User: The target is a bacterial PqqD family protein.

Target sequence: MTPHDTLELSDDGFLFDHRRGASYVLNPTGVLLLKWMNQGLSQADVIHRMVETWAIDAQRASRDLAGFVQRLDNQRLLGGREN

Starting minibinder: MKRKYKKPERIDSNSPEDYGLSSEEYKNQEKLAELGYEILREFKPTTLEELRAALKEYKKLRREILQ

The predicted pose of the binder on its target:
């Protein structure tokens, strides 16, 4: 899953979708998650980063990442190939 | 709400406090999120340039909230 190329992410939690002129607010956790996804890390790699960064267990990280990814998908912010 | 303006949406993890945040840290994240909403509501950016202008204002004001 890869965020759309039309997204602009700020370290301060602003996310802009150039296609729609839509803006979003992320908490600091969301900023890191999106940055790692933008770096092309796999879902497993992102989970590993979450575990290392926040000292949470992998099952918790997996659920939280899935929820975050679902929210991005609900906003049509995922793309890469198809959308 | 009208036109193509889309009210800002929060895209958060499900459990910010599960990541070891103190109550104060959590409140600060909420303050920053609210500032972000206010800036986006006032600037209503529809282009990247407008968003970048909003971001500069956000950065200026966020320092006051964190300090």
């Amino acid at each position: 899953m890869t965020p759309h190329d039309t997204l602009e992410l700020s370290d301060d939690g602003f996310l802009f979708d150039h296609r729609r002129g839509a803006s979003y607010v992320l908490n600091p956790t969301g900023v890191l998650l999106l940055k790692w996804m933008n770096q092309g890390l796999s879902q497993a790699d992102v989970i590993h980063r979450m575990v290392e960064t926040w000292a949470i267990d992998a099952q918790r990280a997996s659920r939280d990442l899935a929820g975050f990814v679902q929210r991005l998908d609900n906003q049509r912010l995922l793309g890469g190939r198809e959308n | 709400m009208k036109r193509k303006y889309k009210k800002p949406e929060r895209i958060d993890s499900n459990s910010p406090e599960d990541y070891g945040l103190s109550s104060e840290e959590y409140k600060n994240q909420e303050k920053l999120a609210e500032l972000g909403y206010e800036i986006l509501r006032e600037f209503k950016p529809t282009t990247l340039e407008e968003l970048r202008a909003a971001l500069k204002e956000y950065k200026k004001l966020r320092r006051e909230i964190l300090q």

All structures and effects on binding here are a prediction model's reasonable guesses, not measurements.

Does the Q29N mutant bind more tightly or more loosely than the starting design?

Advisor: Neither; it is predicted to bind about as well. Gln29, in the binder's first helix, rests against target Pro28, and the shorter Asn still reaches it. The starting design remains the incumbent.

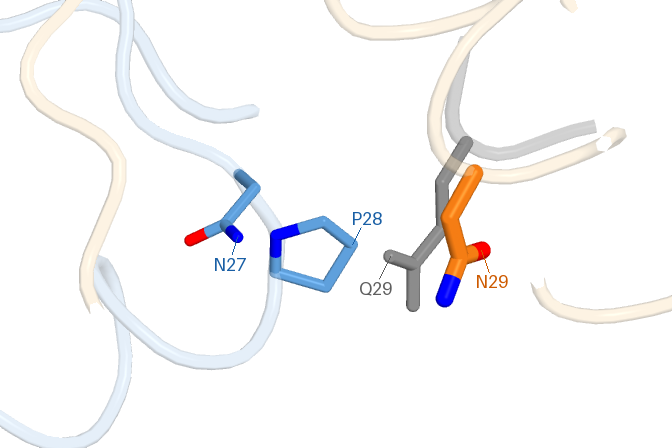
Q29N near target Asn27 and Pro28, with the old side chain gray, the new one orange and target residues blue. Only one of the repeated predictions is pictured each time, with dashes for its possible hydrogen bonds; a bond that most other predictions lack is treated as absent in the text.

User: Does D12T/S15A/R62F make a better or a worse binder?

Advisor: A worse one, by prediction. Binder Asp12 lies against target Asn27, with a backbone hydrogen bond to Arg71, while Ser15, in the same loop, grazes target Asp64. Arg62, in the binder's second helix, forms a salt bridge with the target's own Asp12. Phe cannot keep that bridge, but the mutant has no reliable placement, so the cause is uncertain.

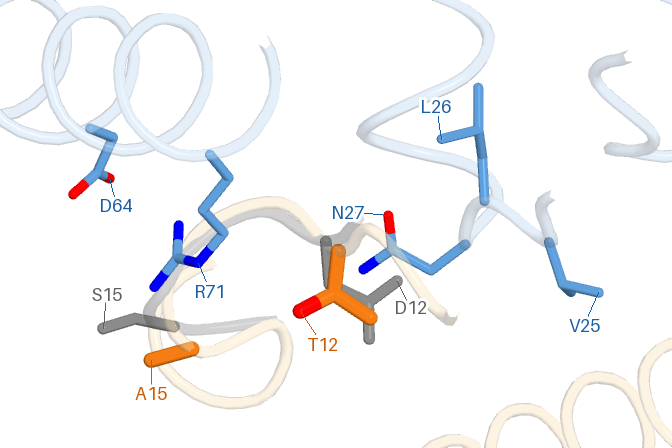
D12T and S15A near target Asn27, Asp64 and Arg71.

User: K6L/Y37K: good idea or bad idea?

Advisor: Bad idea; predicted binding drops. The binder's loop residue Lys6 touches target Ala22 and sits near the like-charged Arg20, and its first-helix Tyr37 only brushes target Val25. Removing a repulsion sounds helpful, but the model cannot dock this mutant confidently, leaving the loss unexplained.

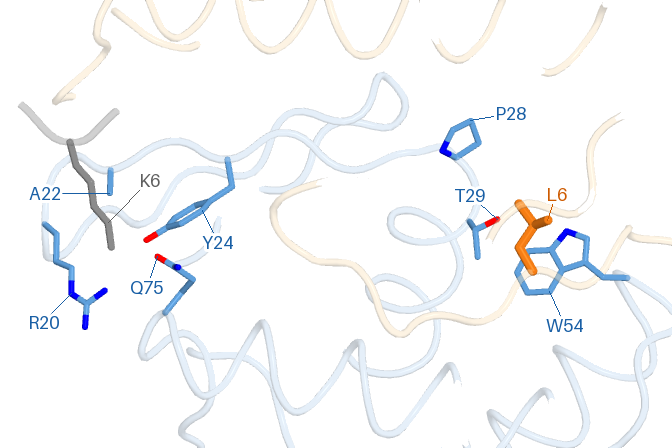
K6L, laid onto the earlier design's pose, near target Arg20, Ala22 and Tyr24.

User: Tag E9M/R10F as better, worse or a tie.

Advisor: Worse, as modelled. Both swaps fall in the binder's strand, where Glu9 pairs backbone to backbone with target Val25 and leans on Tyr24 and Gln75. Binder Arg10 hardly reaches the target. Two hydrophobic replacements may unsettle this strand, though the mutant's position is too uncertain to tell.

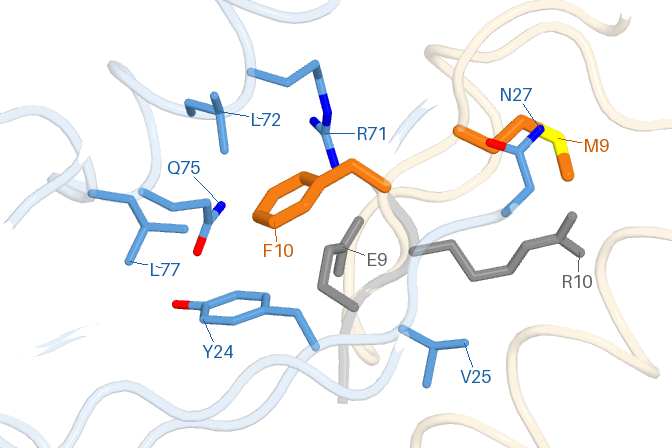
E9M and R10F near target Tyr24, Val25 and Gln75.

User: What's the binding outcome of L51W?

Advisor: A predicted improvement. Leu51, in the binder's second helix, touches target Phe14 and Phe16. Trp keeps both and adds Glu8 and Leu15, so its broad ring probably covers this aromatic strand surface more fully. A few contacts elsewhere fade, including binder Ile11 with target Leu26, but L51W becomes the incumbent.

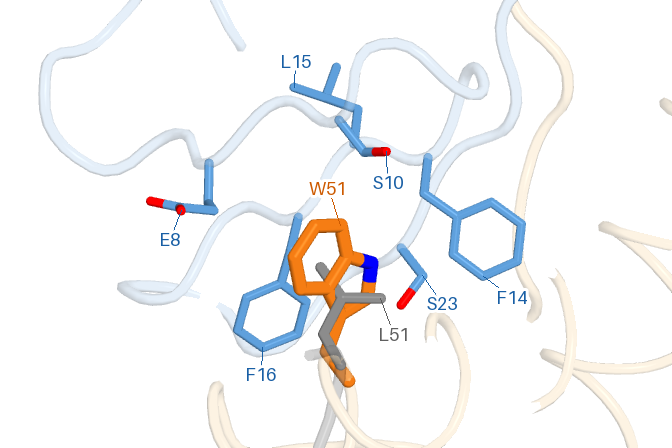
L51W against target Glu8, Phe14, Leu15 and Phe16.

User: Is D18F tighter or looser than that incumbent?

Advisor: Neither; computed binding is about the same. The binder's loop residue Asp18 makes a salt bridge with target Arg60, whereas Phe lies against Arg60 and Asp64. Ring contact apparently compensates for the lost charge pair. The swap is not kept.

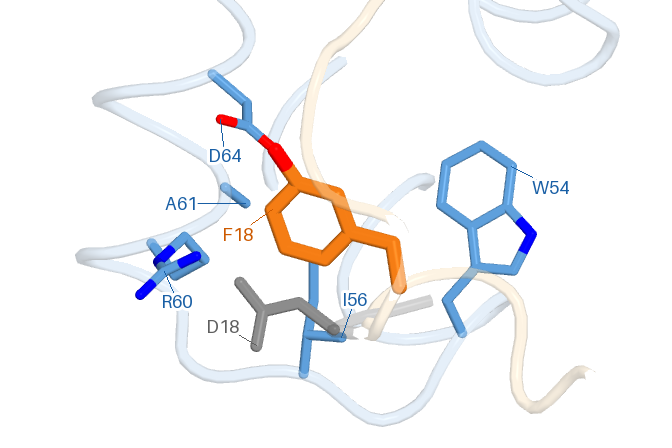
D18F beside target Arg60 and Asp64.

User: Does S13A/N14G give a better or a worse binder?

Advisor: A better one, the model predicts. In the binder's loop, Ser13 hydrogen-bonds to target Asn27 and the Gly30 backbone, and Asn14 to target Thr29. Ala13 keeps Ser's contacts with target Thr29 and Phe68 and bonds to Asn27 through its backbone, while Gly14 makes little contact. Binder Ile11 also regains target Leu26. A trimmer, more flexible loop may settle better, though neither swap can be credited alone. Both join the incumbent.

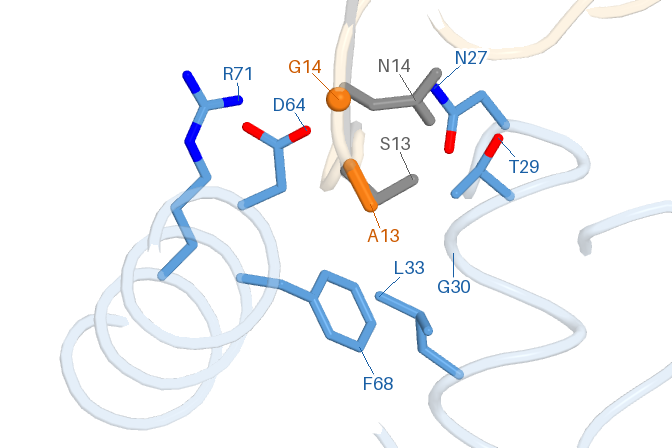
S13A and N14G near target Asn27, Thr29 and Phe68.

User: E38K: good idea or bad idea?

Advisor: Bad idea; predicted binding falls sharply. Neither Glu nor Lys at this first-helix position has a lasting target contact. Elsewhere, binder Glu9 loses target Gln75, binder Leu40 loses target Ser23, and binder Asp12 loses its hydrogen bond to the target's Asn27 backbone. The charge reversal may act indirectly, through the binder's own fold.

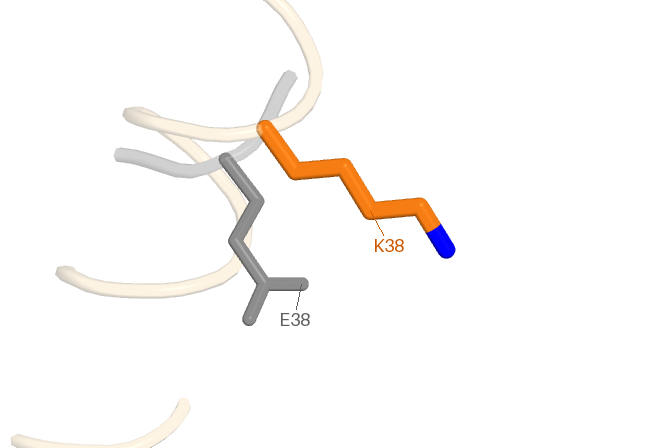
E38K, with the old binder laid onto the new pose and no target residue close enough to draw.

User: Better, worse or a tie for K6R/I11R/D12E?

Advisor: Worse, in the prediction. Ile11, on the binder's strand, nestles among target Tyr24, Leu26, Phe68 and Leu72 and pairs with the Val25 backbone. In the mutant the binder moves, none of the swapped residues holds a contact, and its Ser15 takes over Asp12's bonds to target Asn27 and Arg71. A charged Arg in that hydrophobic pocket is the likeliest cause, though it is not isolated.

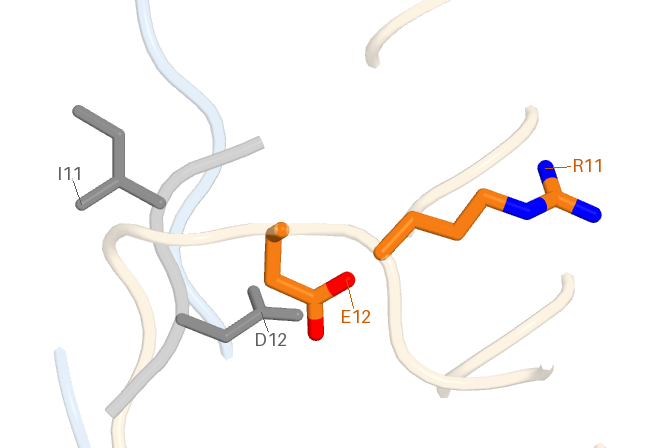
I11R and D12E, with the old binder laid onto the new pose and no target residue close enough to draw.

User: What happens to binding with R3T/D12F/R62T?

Advisor: A predicted reduction. Near the binder's N-terminus, Thr3 still touches target Arg20 but lacks Arg3's hydrogen bond to the target's His18 backbone. Binder Phe12 gains target Val25 and Leu26 but gives up the bond to the Asn27 backbone, and Thr62 drops the salt bridge with target Asp12. The new packing seemingly fails to repay these polar losses.

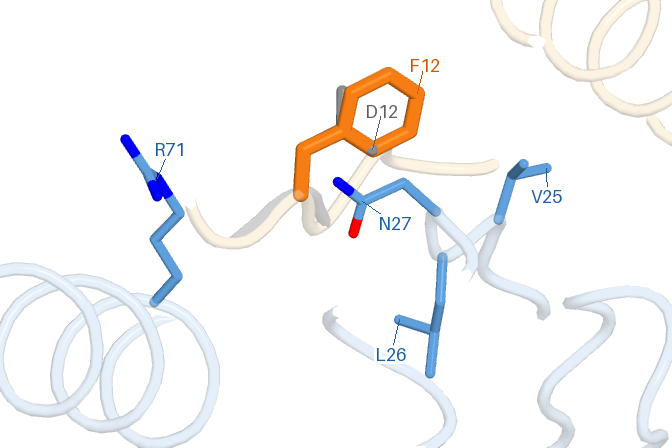
D12F near target Val25, Leu26, Asn27 and Arg71.

User: Does G36A bind more tightly or more loosely?

Advisor: Much more loosely, by prediction. Gly36, in the binder's first helix, just skims target Phe14, and Ala's methyl makes firmer contact. Yet binder Glu9, Asp12 and Leu40 lose the same contacts as with E38K. Even a methyl may alter how the helix seats.

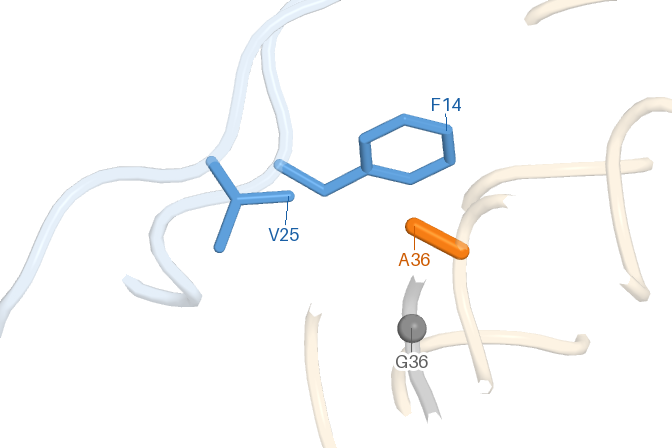
G36A facing target Phe14 and Val25.

User: Is E9R/Y19N/P45H a better or a worse binder?

Advisor: A far worse one, as modelled. The binder's loop residue Tyr19 fits among target Thr29, Met50, Trp54 and Ile56 and hydrogen-bonds to Asp64; the small Asn loses nearly all of this. Binder Arg9 keeps the strand pairing but loses target Gln75, and His45 stays as peripheral as Pro. The missing Tyr ring is the most plausible cause, though all three change together.

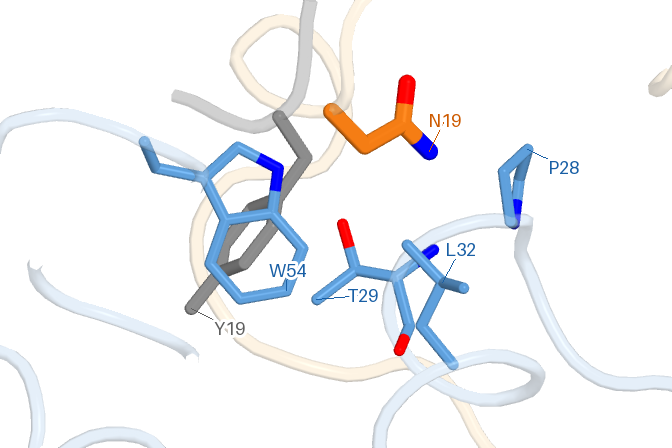
Y19N, with the old binder laid onto the new pose, near target Thr29 and Trp54.

User: E9T/R10H: good idea or bad idea?

Advisor: Bad idea; expected binding drops steeply. Binder Thr9 keeps the backbone bonds to target Ser23 and Val25 but loses Gln75, while His10 settles against Val25. Farther off, binder Leu48 loses target Phe16 and binder Trp51 loses target Leu15. Intact strand pairing is apparently not enough.

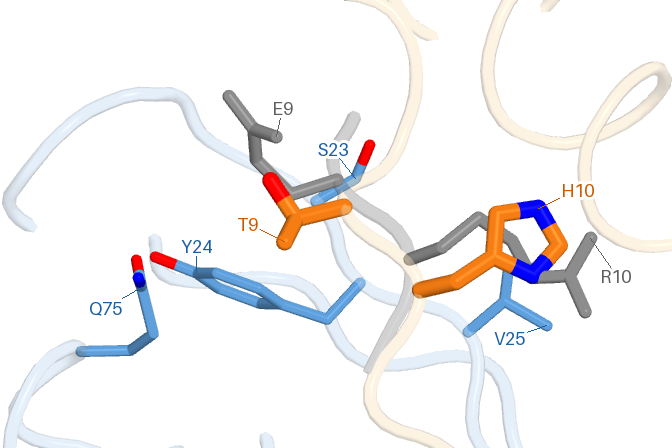
E9T and R10H beside target Ser23, Tyr24, Val25 and Gln75.

User: Which tag fits Y5F/G36A: better, worse or tie?

Advisor: A predicted tie, so the incumbent stands. Binder position 5 stays off the target as Tyr or Phe, and Ala36 now touches target Phe14 and Val25. Given how G36A fares alone, Ala's cost seems to depend on context, but the contacts don't show how Phe5 offsets it.

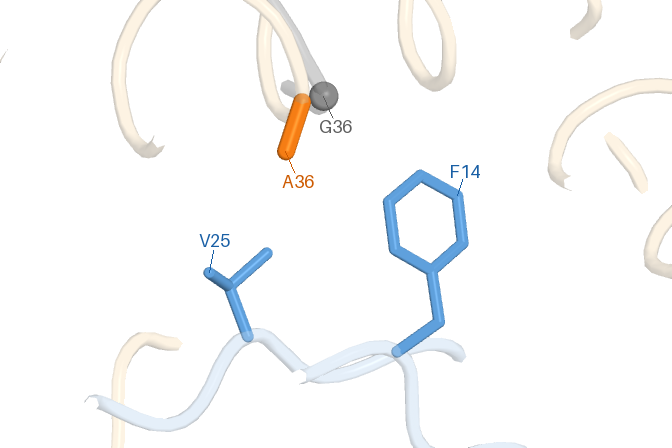
G36A next to target Phe14 and Val25.

User: What's the binding outcome of R3K/D18F/Y37M?

Advisor: An improvement, the model predicts. Binder Lys3 retains only target Arg20. Phe18 lies against target Arg60, giving up Asp's salt bridge but also its repulsion from target Asp64. Binder Met37 reaches target Val25, which Tyr does not steadily touch. That hydrophobic contact may help, and D18F alone ties in an earlier design, but no swap is isolated here. All three enter the incumbent.

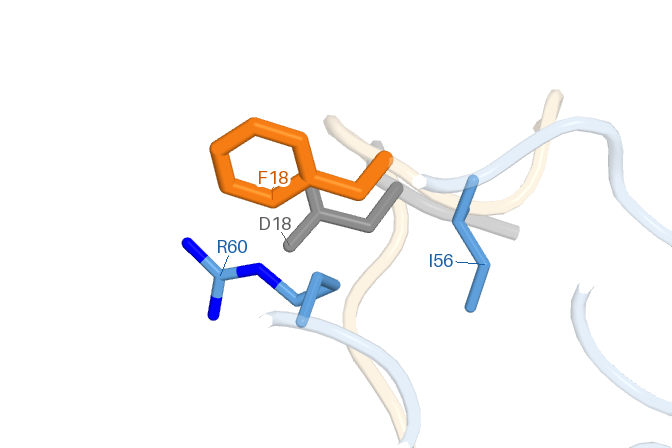
D18F near target Ile56 and Arg60.

User: Is G36F tighter or looser than the incumbent?

Advisor: Far looser, as computed. The ring presses on target Phe14 and Val25, which Gly only skims, while binder Leu40 loses Phe14 and binder Lys59 loses packing with target Asp12. The gap plausibly admits a methyl in some settings, but not a ring.

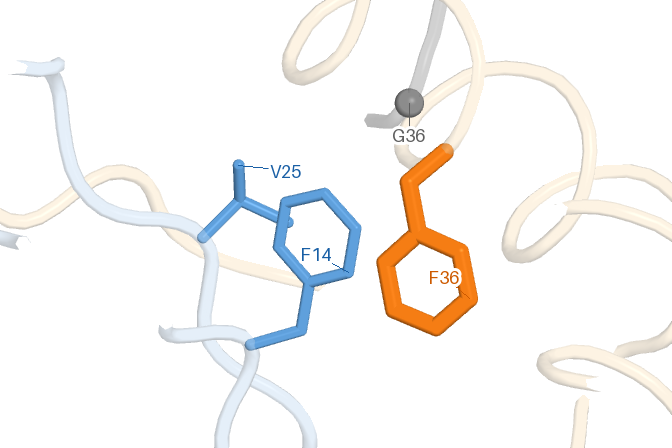
G36F against target Phe14 and Val25.

User: Does I11H/F18L/K59A make a better or a worse binder?

Advisor: A much worse one, by prediction. Binder His11 bonds to the target's Ser23 and Val25 backbone but abandons Ile's hydrophobic pocket, and the binder slides. Leu18 ends up at target Asn27 and Pro28 instead of Arg60, and Ala59 lacks Lys's salt bridge with target Asp12. As with Arg11, a polar residue here accompanies a displaced binder, although the other swaps may contribute.

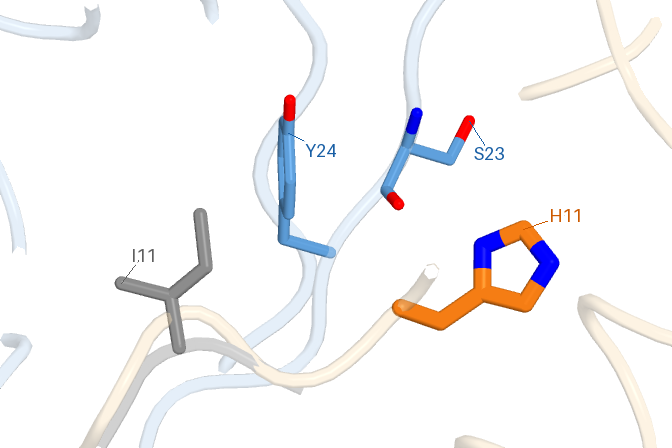
I11H, with the old binder laid onto the new pose, near target Ser23 and Tyr24.

User: F18Y/M37R: good idea or bad idea?

Advisor: Bad idea; predicted binding falls a long way. Binder Tyr18 adds a hydrogen bond to target Arg60, and Arg37 still touches target Val25, but binder Glu9 loses its backbone pairing with target Ser23. A charge beside hydrophobic Val25 may be costly, though the contacts hardly explain so large a drop.

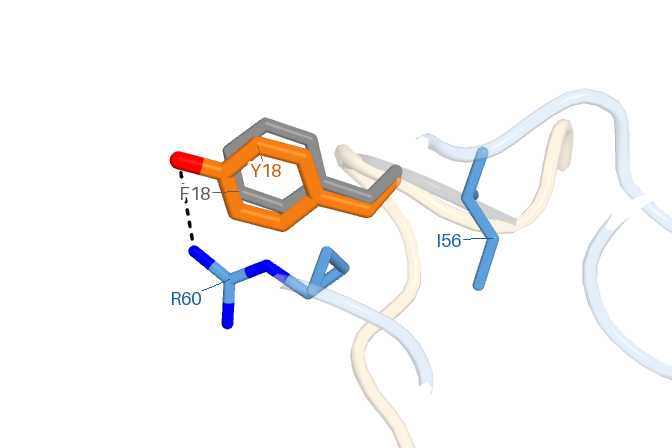
F18Y beside target Ile56 and Arg60.

User: Tag A13L/Q29M/L55A as better, worse or a tie.

Advisor: Far worse, as modelled. Binder Leu13 reaches beyond Ala's contacts to target Leu33, Met50, Trp54 and Asp64, and Met29 keeps target Pro28. In the binder's second helix, Ala55 holds target Phe14 but loses Leu's contact with Ser10. Crowding at 13 or thinner packing at 55 could each outweigh the added contacts.

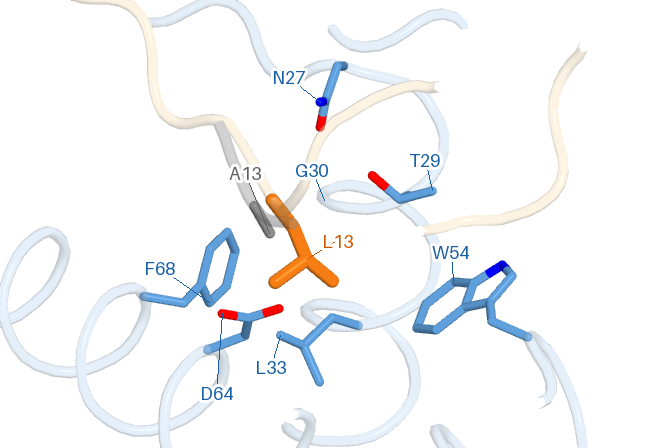
A13L among target Thr29, Leu33, Trp54, Asp64 and Phe68.

User: Which design is best overall, and what does this target want?

Advisor: The best is R3K/S13A/N14G/D18F/Y37M/L51W, predicted to bind far better than the start, with a confidently modelled interface.

Final sequence: MKKKYKKPERIDAGSPEFYGLSSEEYKNQEKLAELGMEILREFKPTTLEEWRAALKEYKKLRREILQ

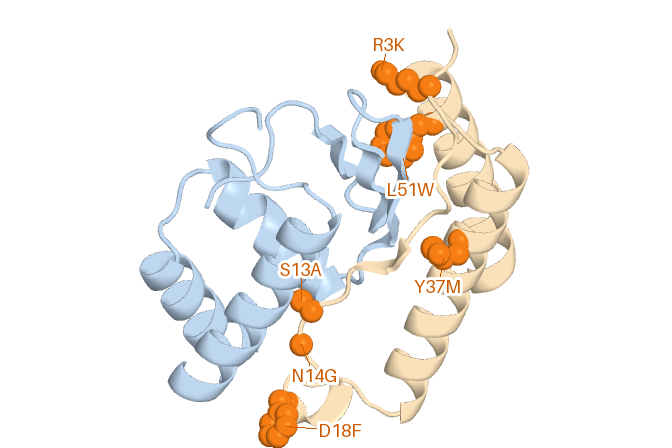
The whole final complex, with the target pale blue, the binder pale orange and side chains that differ from the start as orange spheres.

The predictions favor a binder strand paired with target Ser23 and Val25, with Glu9 reaching target Gln75 and hydrophobic Ile11 in the pocket of target Tyr24, Leu26, Phe68 and Leu72. In the following loop they favor Asp12 at target Asn27, small residues at 13 and 14, and Tyr19's ring against target Trp54, with its hydrogen bond to Asp64. Position 18 accepts Asp or Phe beside target Arg60.

The target's Phe14 and Phe16 surface suits hydrophobic side chains at binder positions 40, 48, 51 and 55, with Trp51 the one gain traced to a single swap. Met37 covers target Val25. Around the edge, binder Arg52 pairs with target Glu8, and binder Lys59 and Arg62 with target Asp12.

The predictions argue against bulk at binder position 36 and charge reversal at 38. Less certainly, since these come in combined swaps, they discourage polar residues at 11, replacing Glu9, shrinking Tyr19 or Leu55, enlarging Ala13, placing Arg at 37 and removing the salt bridges to target Asp12.